# An antibody Fv against a Rieske protein

The starting design is an antibody Fv whose heavy chain (HC) and light chain (LC) meet over a strand and neighbouring loops of a Rieske (2Fe-2S) protein from Sphingomonadales. All structures and effects described here come from computer prediction and may not reflect real binding.

Target sequence: MTDYVAAGAADLPPGSSACRTVAGRALIVARAQDGTYHAVANRCSHAALPLDGGRVRGSSIVCPHHGARFDLKSGRVLGPPAHEGIVAYPTRERDGVVEVWLL

Starting design: VH: QVQLVQSGAEVKKPGASVKVSCKASGYTFTFYYISWVRQAPGQGLEWMGWIDPYSGNTNYAQKLQGRVTMTTDTSTSTAYMELRSLRSDDTAVYYCARVTINQPAAFDLWGRGTLVTVSS VL: DIQMTQSPSSVSASVGDRVTITCRASQGVENFLAWYQQKPGKAPKLLIYAADELQSGVPSRFSGSGSGTDFTLTISSLQPEDFATYYCQQNANKRFTFGGGTKVEIK

Numbering runs sequentially along each chain. Binder residues carry an HC or LC label; unlabelled residues belong to the target.

HC Tyr33, HC Trp50, HC Ile101, LC Lys94 and LC Phe96 surround the target's Leu103, while HC Ala105 and LC Phe32 rest against Trp101. On one side, the HC reaches Arg25, Arg43 and Glu84. On the other, the LC meets Met1, Thr2 and Asp3. Each trial is compared with the baseline, the best design so far.

## The HC loops and the LC aromatics

Trial 1 makes three replacements, HC Phe31→Asp/Thr100→Ser/Pro104→Arg. HC Phe31 lies against Arg43, Ser45 and the stretch from Gly85 to Val87. HC Thr100 has no stable contact, and HC Pro104 only grazes Pro90. Our model estimates that the combination boosts binding, and it becomes the baseline.

HC Asp31 forms a salt bridge with Arg43 and still touches Val87, HC Arg104 lies against Pro90, and HC Ser100 makes no lasting contact. HC Asp52 also pairs with Arg25, although hydrogen bonds to Arg25, Arg43 and Glu84 are lost. Charge pairing and added packing may both help, but this trial cannot separate them.

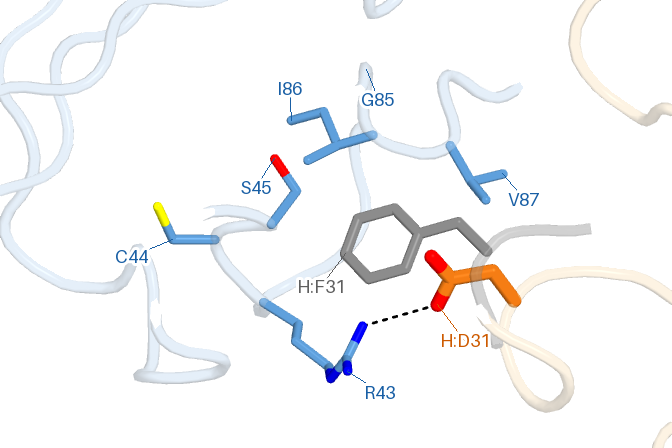
HC Phe31→Asp near Arg43, Ser45 and Val87, with the old side chain gray, the new one orange and target residues blue. Here and below, any dashes link polar atoms that lie close in one sampled model; a bond that most other predictions lack is treated as absent in the text.

Trial 2 tests LC Phe32→Ala/Asn91→Leu/Phe96→Arg. LC Phe32 contacts Thr2, Pro90 and Trp101, LC Asn91 brushes Trp101, and LC Phe96 presses on Leu103. With these replacements, the binder is predicted to grip the target far worse. No reliable binding arrangement emerges. Losing two rings and placing a charge beside a leucine could be costly, though no single replacement can be blamed.

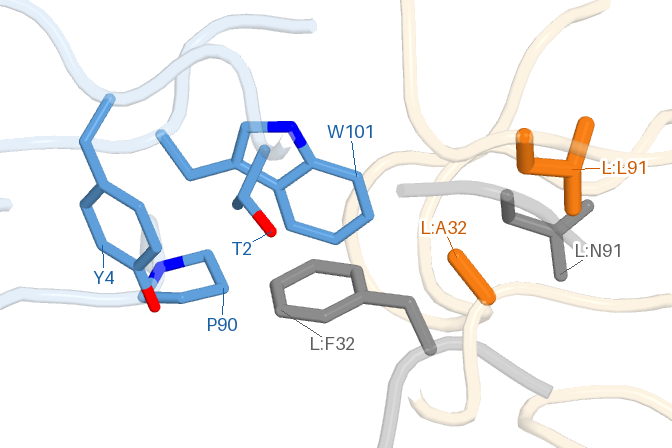
LC Phe32→Ala/Asn91→Leu near Thr2, Pro90 and Trp101.

Trial 3 shortens a side chain that touches Val87, Tyr89 and Leu103, with HC Ile101→Val. No effect on affinity is expected, and the baseline stays. The valine contacts Tyr89 and Trp101, while HC Val99 picks up Leu103. Redistributed hydrophobic packing probably makes up for the missing carbon.

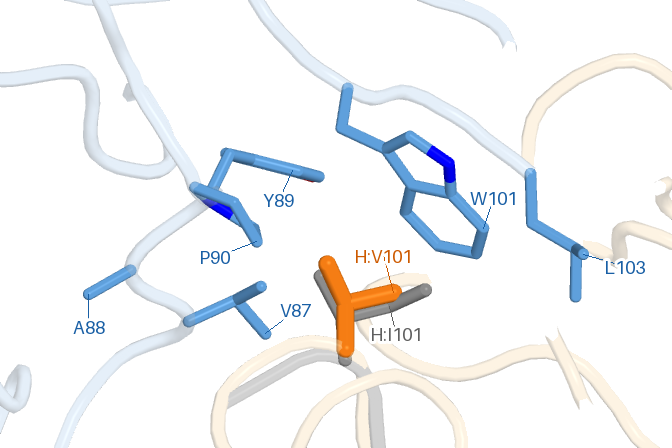
HC Ile101→Val among Val87, Tyr89, Trp101 and Leu103.

Trial 4, LC Phe32→Gln, removes the ring beside Thr2, Pro90 and Trp101. The variant's predicted affinity is similar to the baseline's, and it is not kept. The glutamine lies against Met1, and HC Tyr33 moves its backbone hydrogen bond from Leu103 to Leu102. The interface appears able to adjust to the ring's absence.

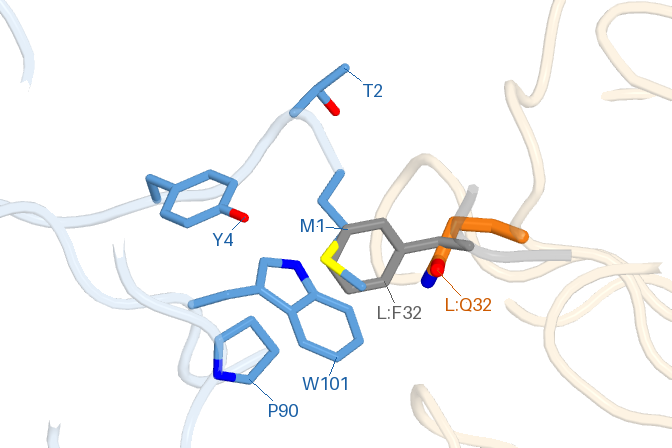
LC Phe32→Gln near Met1, Thr2, Pro90 and Trp101.

Trial 5 is LC Gly28→Arg, at a residue whose backbone hydrogen-bonds to that of Met1. The model flags it as possibly neutral for affinity, so the baseline stands. The same bond persists, as one might expect of a contact that needs no side chain.

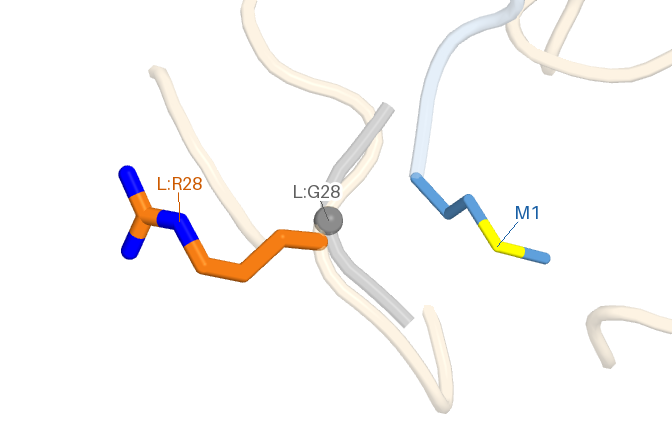
LC Gly28→Arg beside Met1.

Trial 6 combines HC Thr28→Val/Tyr33→Arg with LC Phe32→Gly. HC Thr28 skims Arg43 and Glu84, HC Tyr33 touches Leu103 and bonds to its backbone, and LC Phe32 contacts Thr2, Pro90 and Trp101. Our model estimates essentially unchanged binding, and the set is dropped.

The binder shifts on the target. HC Val28 meets Arg43, HC Arg33 touches Leu103 and bonds to the Leu102 backbone, and LC Gly32 has no stable partner. The HC Asp31 salt bridge and the HC Arg104 contact disappear, but new contacts with Arg25, Ala26 and Val87 may compensate.

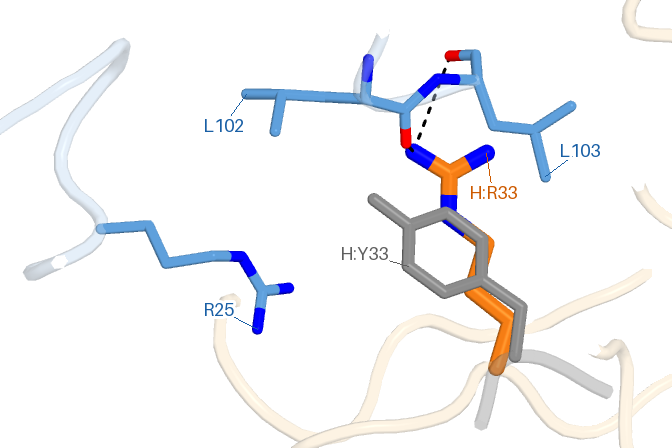
HC Tyr33→Arg near Arg25, Leu102 and Leu103.

## CDR-H3 and the rim of the interface

Trial 7, HC Asn102→Val, replaces a residue that hydrogen-bonds to the backbones of Ser74 and Ala88. With valine, the modelled grip is about the same, and the asparagine stays. Valine packs against those same two residues, so nonpolar contact seems an even trade for the bonds.

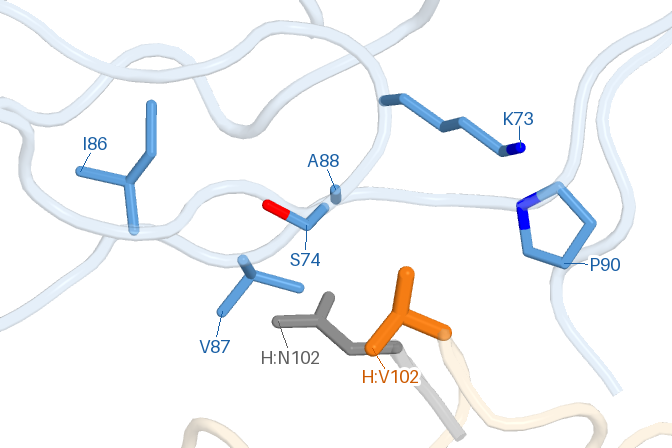
HC Asn102→Val near Lys73, Ser74 and Ala88.

Trial 8 makes HC Arg104→Lys, where the arginine lies against Pro90. The expected effect on affinity is negligible, and arginine is retained. Lysine keeps the contact, plausibly because both side chains offer a long, flexible hydrocarbon stem to the proline ring.

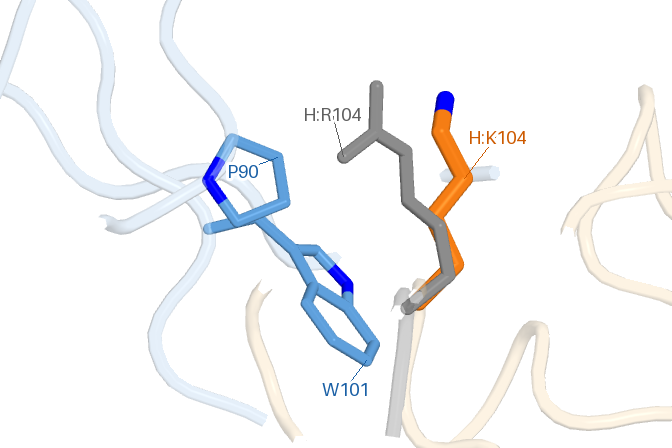
HC Arg104→Lys near Pro90 and Trp101.

Trial 9 is HC Gly26→Lys, at a position in only marginal contact with Glu84. Predicted affinity is similar to that of the baseline, which remains in place. The lysine finds no lasting partner: an opposite charge nearby does not guarantee a salt bridge.

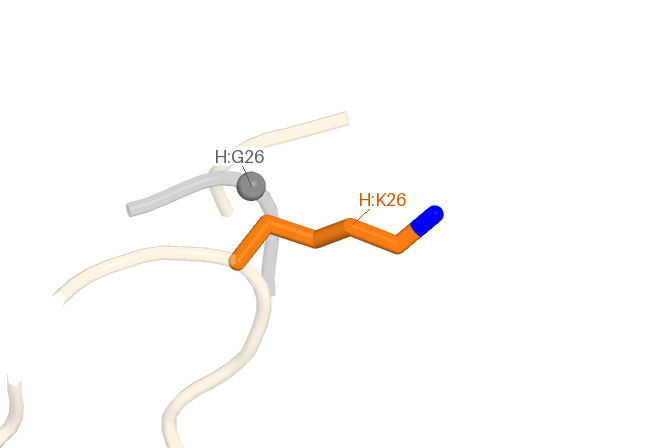
HC Gly26→Lys, with no target residue close enough to show.

Trial 10, HC Arg104→Pro, restores the starting residue at the Pro90 contact. The model flags a possible large loss of affinity, and the replacement is rejected. The complex has no dependable predicted arrangement. Proline lacks the reach and positive charge shared by arginine and lysine, and it constrains the backbone. Yet the starting design accommodates it, so the penalty probably depends on the accompanying HC Asp31 or HC Ser100.

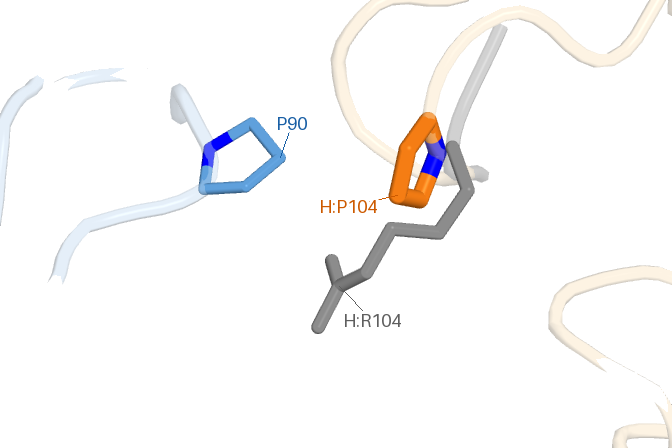
HC Arg104→Pro beside Pro90.

## The LC loops and the patch around Trp101

Trial 11 tests LC Val29→Ile, where the valine only brushes Thr2. Our model estimates no real change in binding, and valine stays. Isoleucine makes no consistent target contact, so its extra carbon apparently has little to offer.

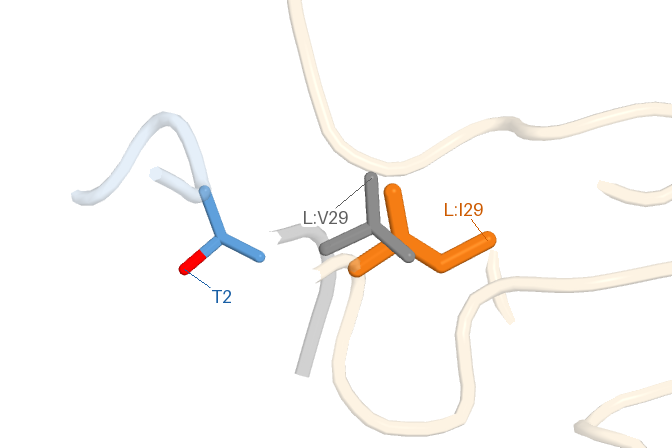
LC Val29→Ile near Thr2.

Trial 12, LC Asn91→Gly, removes a side chain from a residue that grazes Trp101. With glycine, the binder is predicted to grip better, and this becomes the baseline. The glycine also just grazes Trp101. HC Thr28 gains a backbone hydrogen bond to Glu84, while bonds to Ala88 and Trp101 are lost elsewhere. These contacts do not explain the gain; extra room or loop flexibility is one possibility.

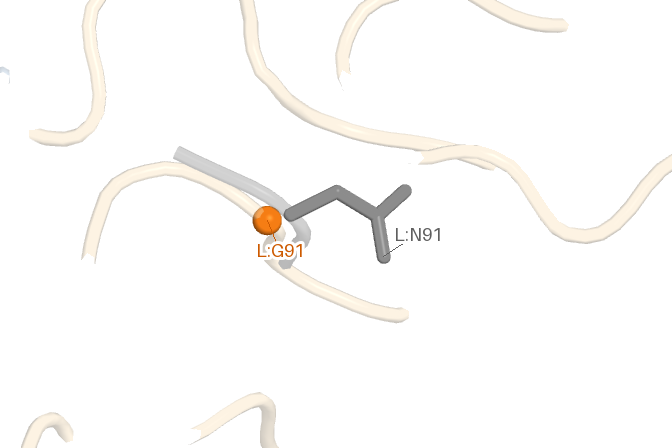
LC Asn91→Gly, with no target residue near enough to draw.

Trial 13 is HC Ile101→Asp, at a side chain now lying against Tyr89, Trp101 and Leu103. The expected effect on affinity is strongly detrimental, so isoleucine is retained. The model cannot place the binder with confidence. A carboxylate among these largely nonpolar groups would probably give up its bound water without gaining a charged partner.

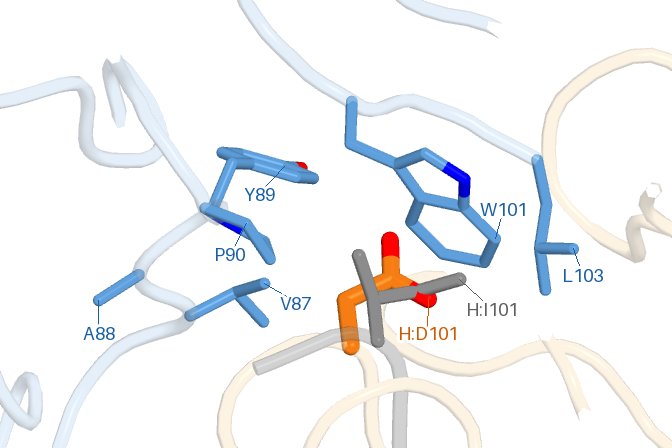
HC Ile101→Asp among Tyr89, Trp101 and Leu103.

Trial 14, LC Glu53→Asn, changes a CDR-L2 residue with no stable target contact. The variant's computed affinity is similar to the baseline's, and it is set aside. Asparagine does not engage the target either, which suggests that the charge here matters little.

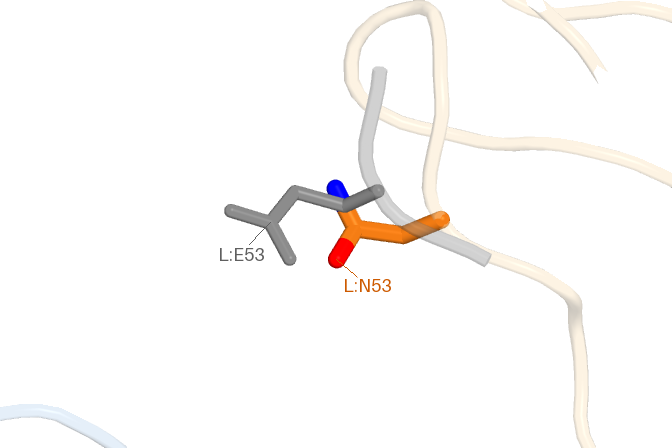
LC Glu53→Asn, with no target residue in close range.

## Around Leu103 and CDR-L3

Trial 15 makes HC Ile101→Leu, again at the side chain touching Tyr89, Trp101 and Leu103. The model flags a possible large gain in affinity, and this variant becomes the baseline.

Leucine keeps all three contacts and adds Leu102. HC Asp31 gains a backbone hydrogen bond to Tyr89 and HC Tyr54 bonds to the Ala26 backbone. HC Tyr33 switches its bond from Leu103 to Leu102, and the bond to Glu84 is lost. Leucine has the same volume as isoleucine but branches one carbon farther out, which likely fits this patch better than the early branching of isoleucine or valine.

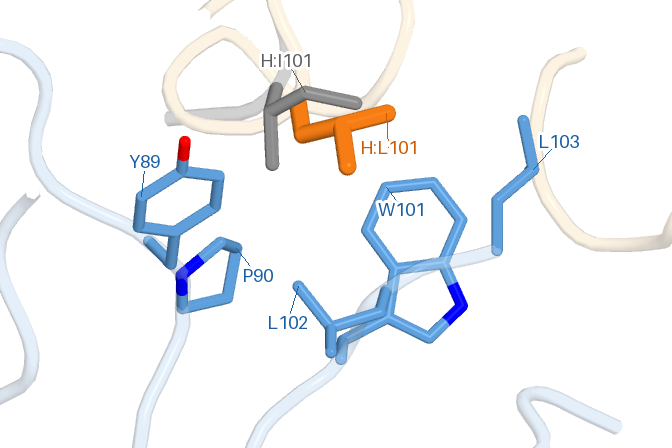
HC Ile101→Leu among Tyr89, Trp101, Leu102 and Leu103.

Trial 16 joins HC Thr30→Arg with LC Ala92→Gly/Lys94→Arg. HC Thr30 makes a backbone hydrogen bond to Arg25, LC Ala92 skims Met1 and Thr2, and LC Lys94 rests on Leu103. Our model estimates that binding is about unchanged, and the set is not kept. LC Arg94 holds the Leu103 contact and adds a bond to its backbone, but HC Arg30 only brushes Arg25, and LC Glu30 loses its bond to Thr2. Gains and losses may cancel.

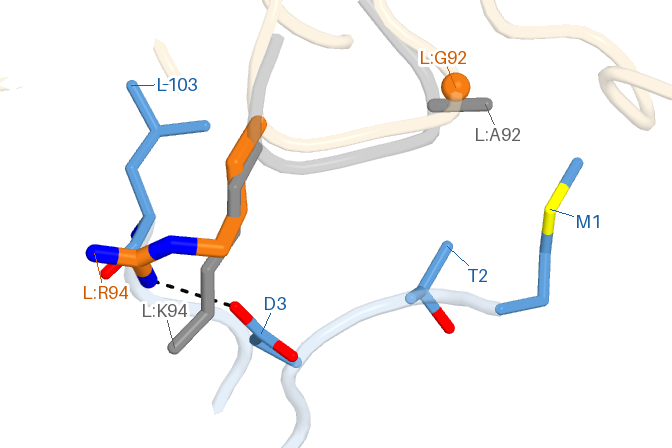
LC Ala92→Gly/Lys94→Arg near Met1, Thr2, Asp3 and Leu103.

Trial 17, LC Phe96→Ser, replaces a ring that presses on Leu103. With serine, the predicted grip is far worse, and phenylalanine stays. Serine makes no lasting target contact, and HC Leu101 loses Leu102, although the HC Asp31 salt bridge to Arg43 returns. The ring probably forms one wall of the pocket around Leu103. Its loss may also have contributed in trial 2, where arginine takes its place.

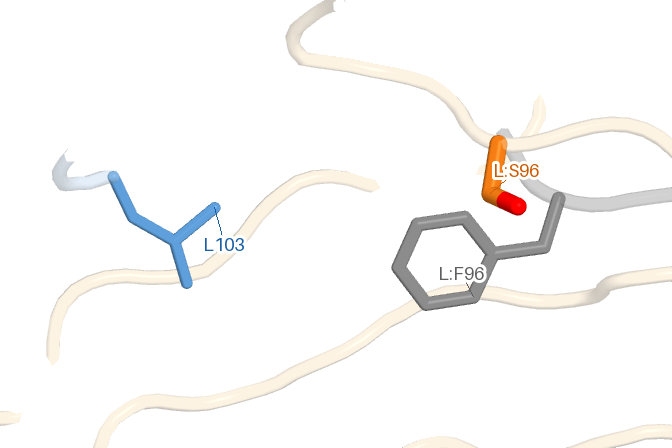
LC Phe96→Ser beside Leu103.

Trial 18 tests LC Ala92→Gly alone, at the faint contact with Met1 and Thr2. No effect on affinity is expected, and alanine is kept. Glycine brushes the same residues, so the methyl group seems to contribute little.

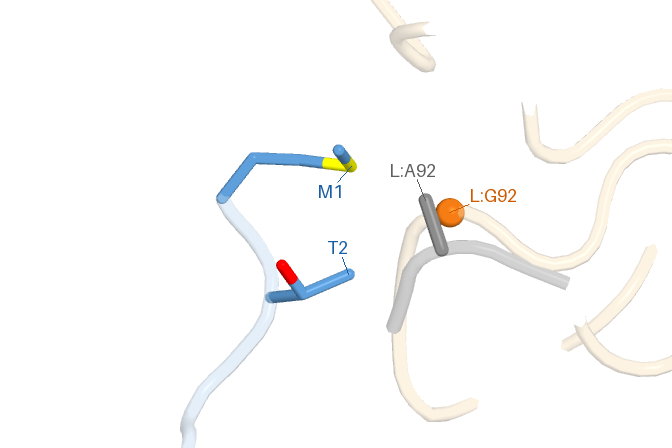
LC Ala92→Gly near Met1 and Thr2.

## What the target wants

The best design comes from trial 15 and carries HC Phe31→Asp/Thr100→Ser/Ile101→Leu/Pro104→Arg with LC Asn91→Gly. It is predicted to bind far better than the starting design, with moderate confidence in the modelled interface.

Final design: VH: QVQLVQSGAEVKKPGASVKVSCKASGYTFTDYYISWVRQAPGQGLEWMGWIDPYSGNTNYAQKLQGRVTMTTDTSTSTAYMELRSLRSDDTAVYYCARVSLNQRAAFDLWGRGTLVTVSS VL: DIQMTQSPSSVSASVGDRVTITCRASQGVENFLAWYQQKPGKAPKLLIYAADELQSGVPSRFSGSGSGTDFTLTISSLQPEDFATYYCQQGANKRFTFGGGTKVEIK

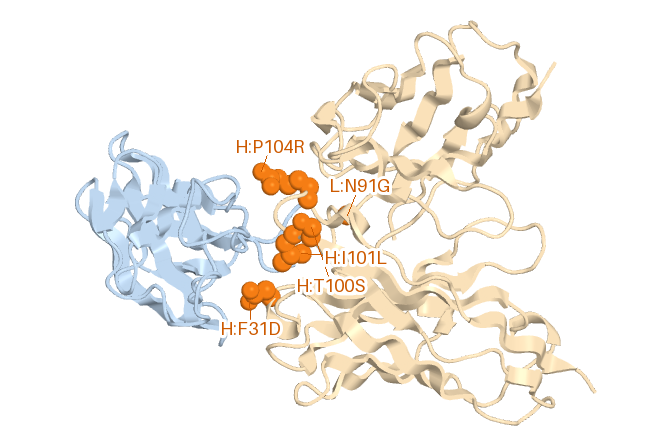
The whole final complex, with the target pale blue, the binder pale orange and side chains that differ from the start as orange spheres.

The predictions favor a well-fitted hydrophobic core against Tyr89, Trp101, Leu102 and Leu103. Leucine does best of the residues tried at HC 101, and phenylalanine at LC 96 helps enclose Leu103 alongside HC Tyr33 and HC Trp50. They also favor a long, positively charged side chain at HC 104 beside Pro90, and glycine at LC 91.

Around this core, HC Asp52 pairs with Arg25, and HC Asp31, never tested alone, contacts Val87 and Tyr89. Its salt bridge to Arg43 is absent from the best design. HC 26 and 102 and LC 28, 29, 32, 53 and 92 accept the single replacements tried, without predicted benefit.

The predictions argue against an acid at HC 101, a small polar residue at LC 96, and proline at HC 104 once the neighbouring replacements are in place.